Q: The target is a DUF1330 domain-containing protein from Emcibacter, possibly a single domain of it: MYVFPTDKQIEEFTARDPDLPMLMVNLVRFRENAFYPDGSRFTPCSGQTAFEERYAGPASQIAEAMGARLVIGEAVRQIFVGPEDEKWHRFYLLYYPETRIFLDLLVMPEFLDLSVHRTAGSLDARMIICDGPDVPNGLIKDFRP

The starting binder is an antibody Fv: VH: EVQLQESGPSLVKPSQTLSLTCSVTGDSITSISWSWIRKFPGNKLEYMGYIGSSGSTYYHPSLKSRISITRDTSKNQYYLQLNSVTTEDTATYYCASSGFSVWGAGTTVTVSS VL: DIVLTQSPATLSVTPGDSVSLSCRASQSVYGLLHWYQQKSHESPRLLIKYASTLESGIPSRFSGSGSGTDFTLSINSVETEDFGMYFCQQSRSSSLTFGGGTKLEIK

Structure prediction before any mutation:
Amino acid sequence: MYVFPTDKQIEEFTARDPDLPMLMVNLVRFRENAFYPDGSRFTPCSGQTAFEERYAGPASQIAEAMGARLVIGEAVRQIFVGPEDEKWHRFYLLYYPETRIFLDLLVMPEFLDLSVHRTAGSLDARMIICDGPDVPNGLIKDFRP
Amino acid sequence: EVQLQESGPSLVKPSQTLSLTCSVTGDSITSISWSWIRKFPGNKLEYMGYIGSSGSTYYHPSLKSRISITRDTSKNQYYLQLNSVTTEDTATYYCASSGFSVWGAGTTVTVSS
Amino acid sequence: DIVLTQSPATLSVTPGDSVSLSCRASQSVYGLLHWYQQKSHESPRLLIKYASTLESGIPSRFSGSGSGTDFTLSINSVETEDFGMYFCQQSRSSSLTFGGGTKLEIK
Repeated sequence: MYVFPTDKQIEEFTARDPDLPMLMVNLVRFRENAFYPDGSRFTPCSGQTAFEERYAGPASQIAEAMGARLVIGEAVRQIFVGPEDEKWHRFYLLYYPETRIFLDLLVMPEFLDLSVHRTAGSLDARMIICDGPDVPNGLIKDFRP
Repeated sequence: EVQLQESGPSLVKPSQTLSLTCSVTGDSITSISWSWIRKFPGNKLEYMGYIGSSGSTYYHPSLKSRISITRDTSKNQYYLQLNSVTTEDTATYYCASSGFSVWGAGTTVTVSS
Repeated sequence: DIVLTQSPATLSVTPGDSVSLSCRASQSVYGLLHWYQQKSHESPRLLIKYASTLESGIPSRFSGSGSGTDFTLSINSVETEDFGMYFCQQSRSSSLTFGGGTKLEIK
């Protein structure tokens, strides 16, 4: 189960040219019930509510104000090819016009305060970085998300 | 409902340490970041710093050598300590939640002999 | 530090007038610019966050616009309860800064 990057993954990312555009592929598997640290006073809720309403909603307001945008978000229906026990609930594709936006976001107190909800709602996650749109001509049939 | 209330002395002598308390009700002090802001005579607002959910702190560089923000999670309070005050530290001091959506009522502190 | 310059310093209007208040940043803050109202003897009140998002409970006659360095708070048909100080604030930098304020006063 993976929810946070390792120190090596962070180190590699911080070496990236901050002016490069970035697409981020997200897969999320929600907990059935959100799991908050001891001493938390947050109202009990589902993992999906914690992740999508308490974290992603407010986090997207900040990111959009910085110029990032949600390209597409969809419920995952089926893993057609993959391990049979692999399970995902949500897919998100995010676009950052500059990598700097995500770097700035990672150190903002208001964004960091939301991370407790992401952690409480997430059983498993993938965050996969791409350099930007690069669709081979042989695969394009005027696909627009 | 989240509420914040500042408390502490209204008068502090120059060169002394200003100590203020913010009492928080309606939320845990460890759930978000909490800030101190001050407003000088003449309506200038200055951000002073915050204490984060993990207990890590940020201080504005202009105050870094003199400021300390701490907390007591058992009392659900956080604190401002400003050392070596001068008359230029006379201001109304506010505590506020992350994103500044909720503010305390403010407490006026005069630095005078 | 990112300097926020508000203009005008004072704006005298009659209730019913529509007005615009300006905030200019010394460098881009993206859309991370927020507006507050402070009436006499009260704490600041958040009106608009992220340049254009109206806070819950704030009347719809308030609106915000802008990105980068130039931002505007608009009040469509000023009411008597709107008189007071208005501040902008940026949150791009951890060294958060406020503008010098615009006083909205009755003519």

Where does it sit?

A: On a mostly helical surface, where nonpolar residues such as Met66, Met108 and Pro109 lie beside acidic Asp104, Glu110 and Asp113. Target residues have no prefix, H: and L: mark the binder's heavy and light chains, and numbering is sequential along each chain. All structures and outcomes here come from computation, with nothing measured by experiment.

Q: With the start as the working design, what does H:Asp27Gly do?

A: It comes out behind in the prediction, and the variant cannot be placed reliably on the target. This CDR-H1 aspartate has no steady contact to lose here, so contacts don't explain the result.

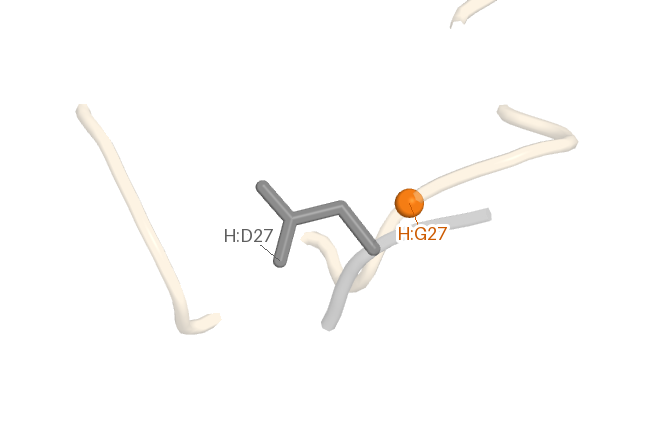
H:Asp27Gly has no target residue near enough to draw; close-ups show old side chains in gray, new ones in orange and target residues in blue. Only one of the repeated predictions is pictured each time, with dashes for its possible hydrogen bonds; a bond that most other predictions lack is treated as absent in the text.

Q: What about L:Ser93Thr?

A: It is predicted to be harmless, but brings no gain and is not kept. Neither residue engages the target steadily from this CDR-L3 position.

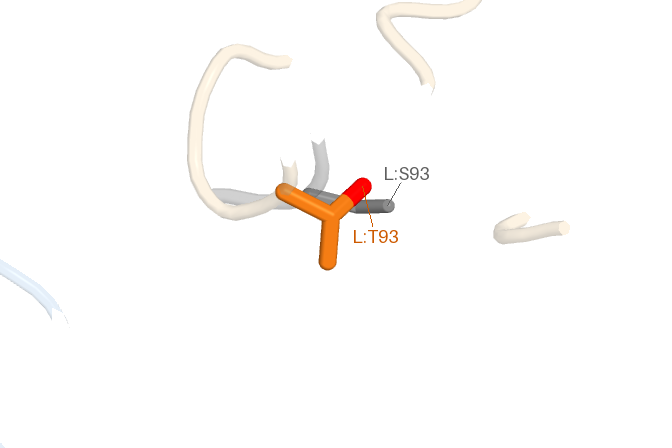
L:Ser93Thr, with no target residue within drawing range.

Q: And L:Leu32Met with L:Ser91Arg?

A: Predicted affinity increases, and both enter the working design. In CDR-L1, methionine keeps leucine's packing against Met66 and Met108 and adds Ala65. In CDR-L3, serine only grazes Met108, whereas the long, positive arginine forms a salt bridge with Glu110. Either substitution could account for the gain.

Elsewhere, H:Asp27 gains a salt bridge with Arg41, and H:Tyr50 a hydrogen bond to the Val107 backbone. H:Ser31 leaves Phe42, and the hydrogen bonds from L:Tyr30 to Asp104 and L:Tyr50 to Glu110 disappear.

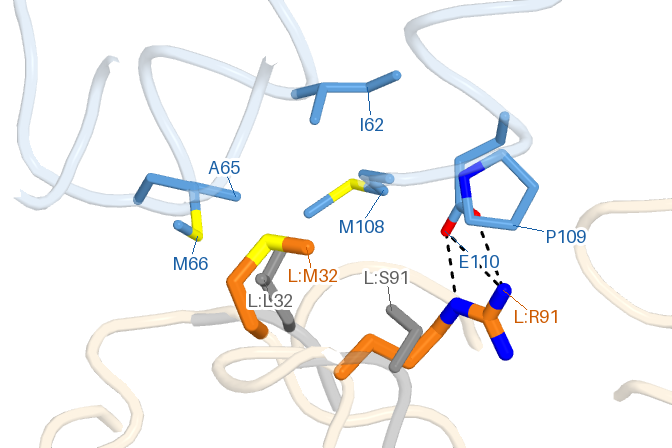
L:Leu32Met and L:Ser91Arg beside Ala65, Met66, Met108 and Glu110.

Q: How does L:Arg92Ile fare?

A: It is predicted to weaken binding greatly. This CDR-L3 arginine lies against Met66 and Arg100 and forms a salt bridge with Asp104. Isoleucine keeps only the Met66 contact, suggesting that the bridge outweighs any repulsion from Arg100.

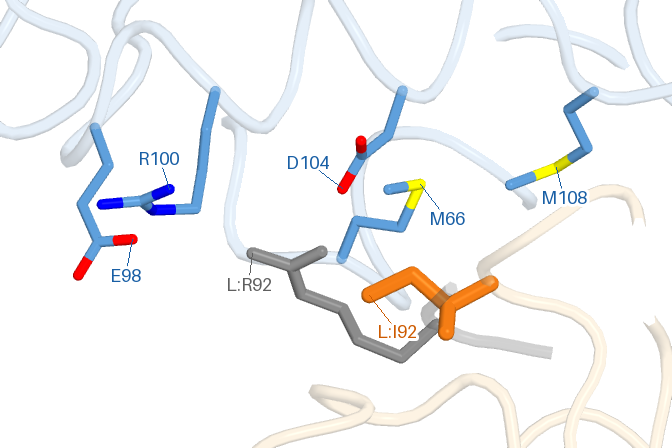
L:Arg92Ile with Met66, Arg100 and Asp104.

Q: What happens with H:Ile29Val and L:Ser93Asn?

A: The calculation disfavors the pair. Neither residue at H:29, in CDR-H1, makes a steady contact, and the new asparagine merely brushes Asp104. The cost may be indirect, as L:Tyr30 loses its packing against Gly67 and L:Arg92 against Met66.

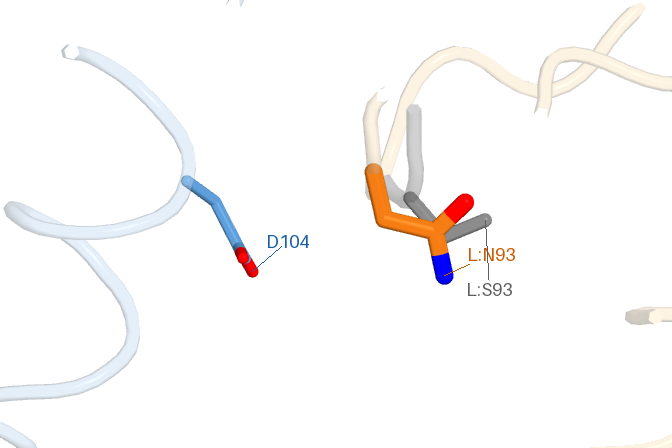
L:Ser93Asn near Asp104.

Q: And H:Asp27Trp with L:Met32Trp?

A: This variant falls far behind in the prediction, with no dependable binding arrangement. It gives up the charge that pairs with Arg41, and puts a bulky ring where flexible methionine fits against Ala65, Met66 and Met108. Either change could be responsible.

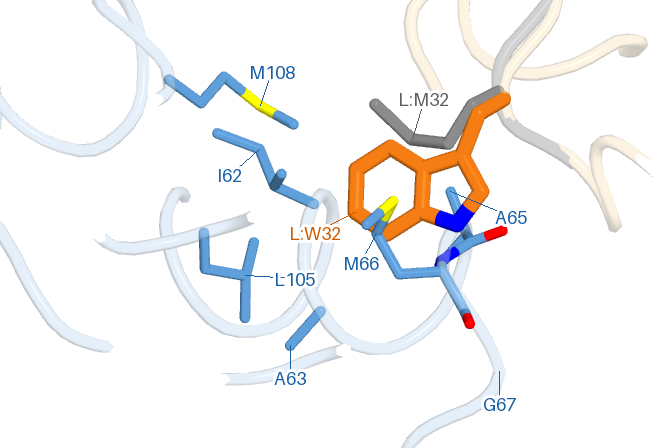
L:Met32Trp laid onto the working design's pose, near Ala65, Met66 and Met108.

Q: What do H:Ser33Asn and L:Arg91Leu do together?

A: They are predicted to be very harmful, and the binder's placement is again uncertain. The CDR-H1 serine rests against Pro109 and hydrogen-bonds to Asp113 through both backbone and side chain. Asparagine may upset that fit, while leucine cannot replace the salt bridge to Glu110.

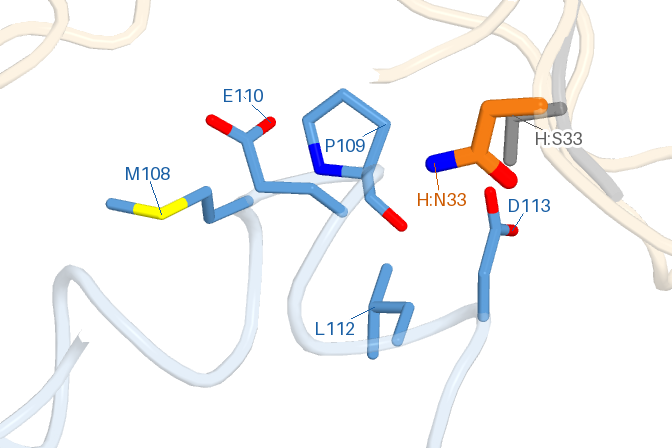
H:Ser33Asn overlaid on the working design's pose, near Pro109, Glu110 and Asp113.

Q: And H:Ser33Asn alone?

A: Predicted affinity decreases sharply, and no reliable pose emerges even with L:Arg91 present. This substitution is damaging by itself, probably because the larger amide cannot match the small hydroxyl's fit at Asp113.

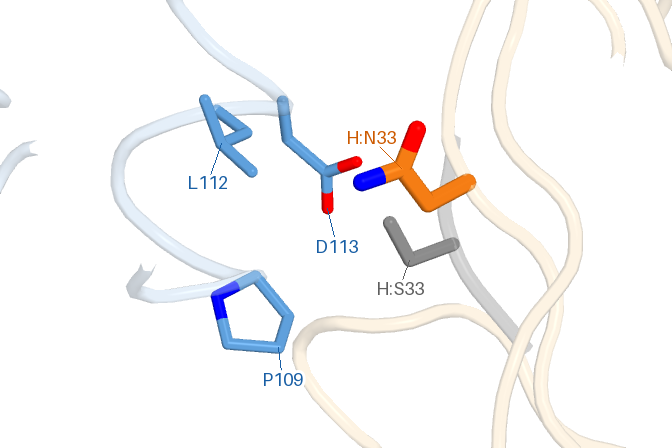
H:Ser33Asn with Pro109, Leu112 and Asp113.

Q: What about H:Ile32Ala with H:Tyr50Met?

A: The calculation strongly disfavors them. In CDR-H1, isoleucine leans on Asp113, which alanine hardly reaches. In CDR-H2, methionine preserves tyrosine's contact with Pro109 but has no hydroxyl for the Val107 backbone. Both losses may contribute.

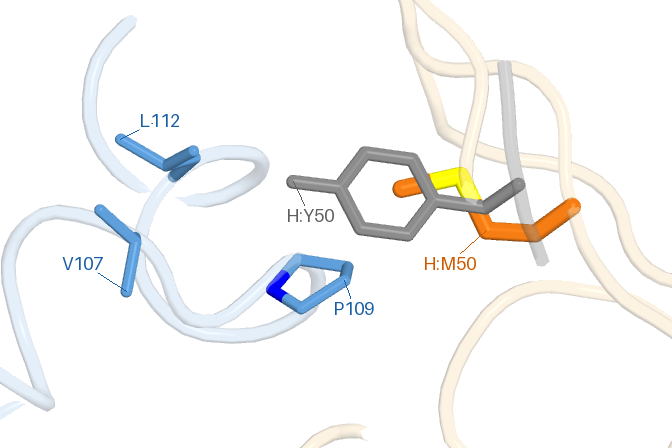
H:Tyr50Met beside Val107, Pro109 and Leu112.

Q: How do L:Met32Leu and L:Arg92Lys fare?

A: They are predicted to weaken binding. Leucine gives up Ala65, and lysine, although still positive, only skims Asp104 without a salt bridge. L:Tyr50 regains its hydrogen bond to Glu110, but H:Tyr50 loses its bond to Val107, and packing at Arg41 and Gly67 is lost.

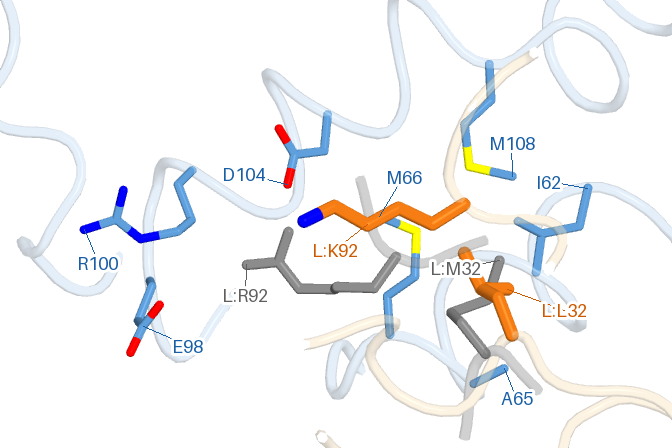
L:Met32Leu and L:Arg92Lys with Ala65, Met66, Asp104 and Met108.

Q: And H:Ile32Glu with L:Arg92Lys?

A: That variant comes out behind in the prediction. Glutamate gains a salt bridge with Arg41, but brings a negative charge against Asp113, where isoleucine is neutral. Lysine touches Met66 and loses the Asp104 bridge. These costs seem to outweigh the new pairing.

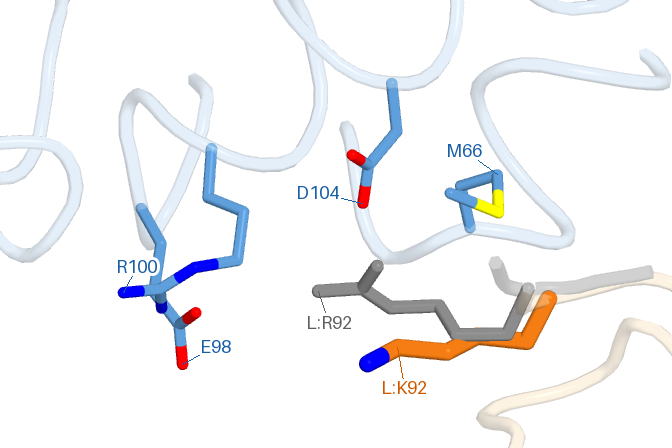
L:Arg92Lys near Met66, Glu98, Arg100 and Asp104.

Q: What happens with L:Gly31Lys and L:Ser94Leu?

A: The calculation favors them, and both join the working design. In CDR-L1, lysine retains glycine's backbone-to-backbone hydrogen bond with Ala65 and adds packing there. In CDR-L3, leucine settles against Val107, which serine scarcely reaches. H:Ser98 loses contact with Pro109, but the added nonpolar packing plausibly matters more, though neither substitution can take sole credit.

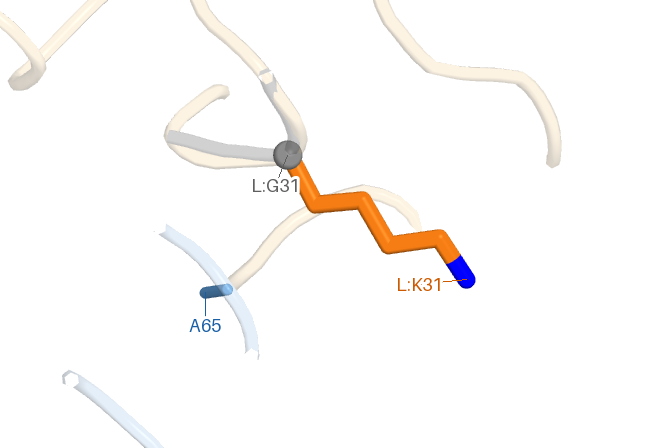
L:Gly31Lys beside Ala65.

Q: What about H:Ile32Val with H:Ser33Gln?

A: Predicted affinity decreases steeply. Valine still meets Asp113, as isoleucine does. Glutamine lies against Pro109 and Asp113 and keeps the backbone hydrogen bond, but loses serine's side-chain bond to Asp113. Given the asparagine result, replacing the serine is the likelier cause.

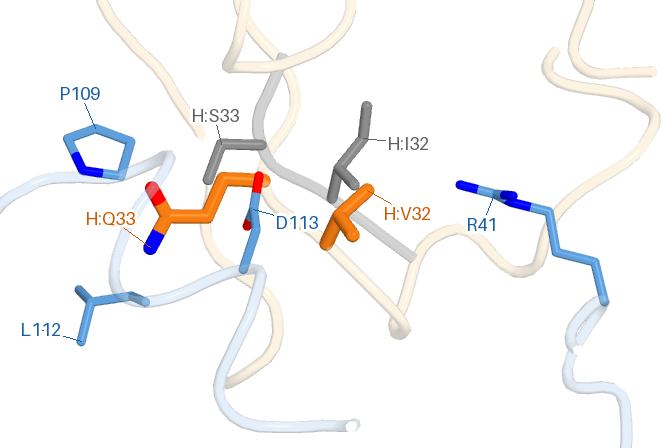
H:Ile32Val and H:Ser33Gln with Arg41, Pro109, Leu112 and Asp113.

Q: And H:Ile32Thr with L:Arg92Lys?

A: The pair is predicted to be harmful. Threonine maintains the Asp113 contact, but lysine holds neither Met66 nor Asp104, and L:Leu94 slips off Val107. Lysine misses the salt bridge in all three pairings, which points to it without isolating its effect.

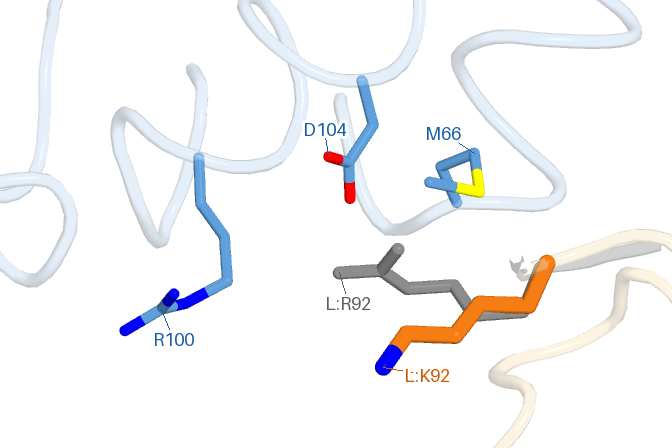
L:Arg92Lys with Met66, Arg100 and Asp104.

Q: What do H:Ser98Ala and L:Tyr50His do?

A: Predicted affinity stays about level, so the working design is unchanged. In CDR-H3, alanine trades a hydrogen bond to Asp113 for contact with Pro109. In CDR-L2, histidine's ring covers Gln61, Ile62 and Ala65, as tyrosine's does.

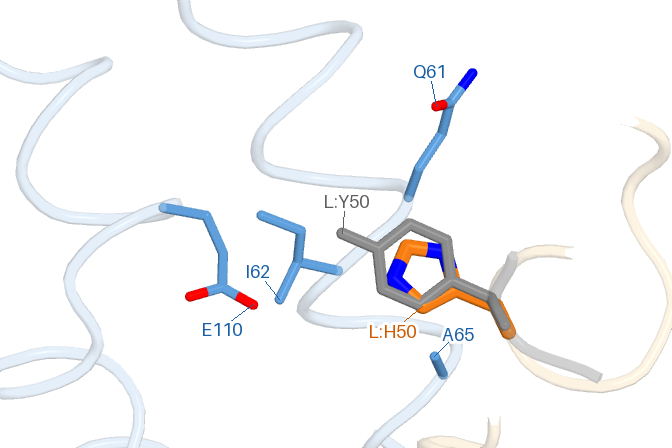
L:Tyr50His beside Gln61, Ile62, Ala65 and Glu110.

Q: How does L:Ser95Pro fare?

A: It is predicted to strengthen binding and is carried forward. Neither residue contacts the target steadily, so proline may act by restricting the shape of CDR-L3. Elsewhere, H:Ser33 and H:Ser98 gain packing against Pro109 and H:Tyr50 against Leu112, while L:Met32 leaves Met108.

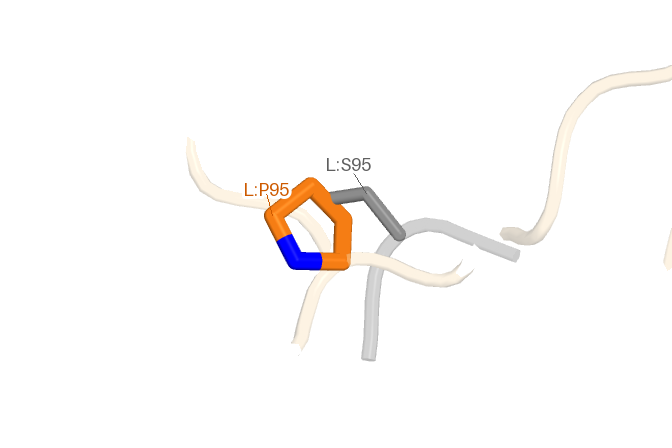
L:Ser95Pro, with no target residue close enough to show.

Q: And L:Leu94Ser?

A: This reversion comes out behind in the prediction, so leucine stays. Serine loses the contacts with Val107 and Met108. L:Met32 returns to Met108, but L:Leu96 leaves it and H:Tyr50 leaves Leu112. As a lone substitution, it supports the value of a nonpolar side chain here.

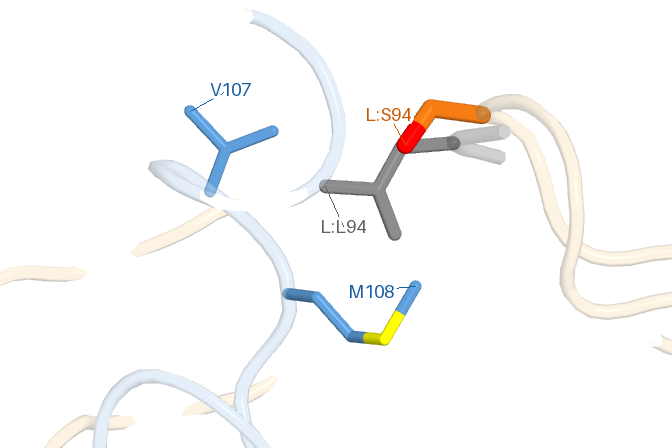
L:Leu94Ser near Val107 and Met108.

Q: Which design is best overall?

A: The one carrying L:Gly31Lys, L:Leu32Met, L:Ser91Arg, L:Ser94Leu and L:Ser95Pro, with the heavy chain unchanged. It comes out far ahead of the start in the prediction, with a confidently modelled interface.

Its sequence is: VH: EVQLQESGPSLVKPSQTLSLTCSVTGDSITSISWSWIRKFPGNKLEYMGYIGSSGSTYYHPSLKSRISITRDTSKNQYYLQLNSVTTEDTATYYCASSGFSVWGAGTTVTVSS VL: DIVLTQSPATLSVTPGDSVSLSCRASQSVYKMLHWYQQKSHESPRLLIKYASTLESGIPSRFSGSGSGTDFTLSINSVETEDFGMYFCQQRRSLPLTFGGGTKLEIK

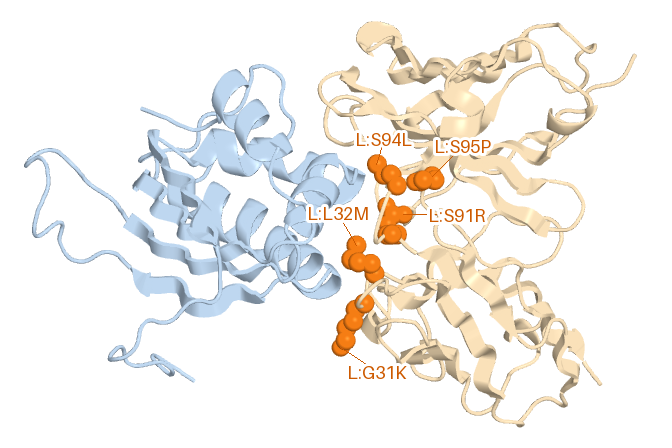
The whole final complex, with the target pale blue, the binder pale orange and side chains that differ from the start as orange spheres.

Q: What does this target want from a binder?

A: The predictions favor well-fitted partners for its acidic residues: small H:Ser33 hydrogen-bonding to Asp113, L:Arg92 pairing with Asp104 and L:Arg91 with Glu110. H:Asp27 supplies the opposite charge for Arg41.

Around these, they favor nonpolar packing, with L:Leu94 on Val107 and Met108, L:Met32 on Ala65 and Met66, and proline at L:95 perhaps shaping its loop. L:Lys31 holds Ala65, a ring at L:50 covers Gln61 and Ile62, and H:Tyr50 combines packing on Pro109 with a bond to the Val107 backbone. The evidence is clearest at H:33, L:92, L:94 and L:95, where substitutions occur alone.

The predictions argue against larger amides at H:33, isoleucine or probably even lysine at L:92, serine at L:94 and glycine at H:27. Less certainly, because they come from paired substitutions, they discourage tryptophan at H:27 or L:32, an acid beside Asp113 and the loss of tyrosine at H:50.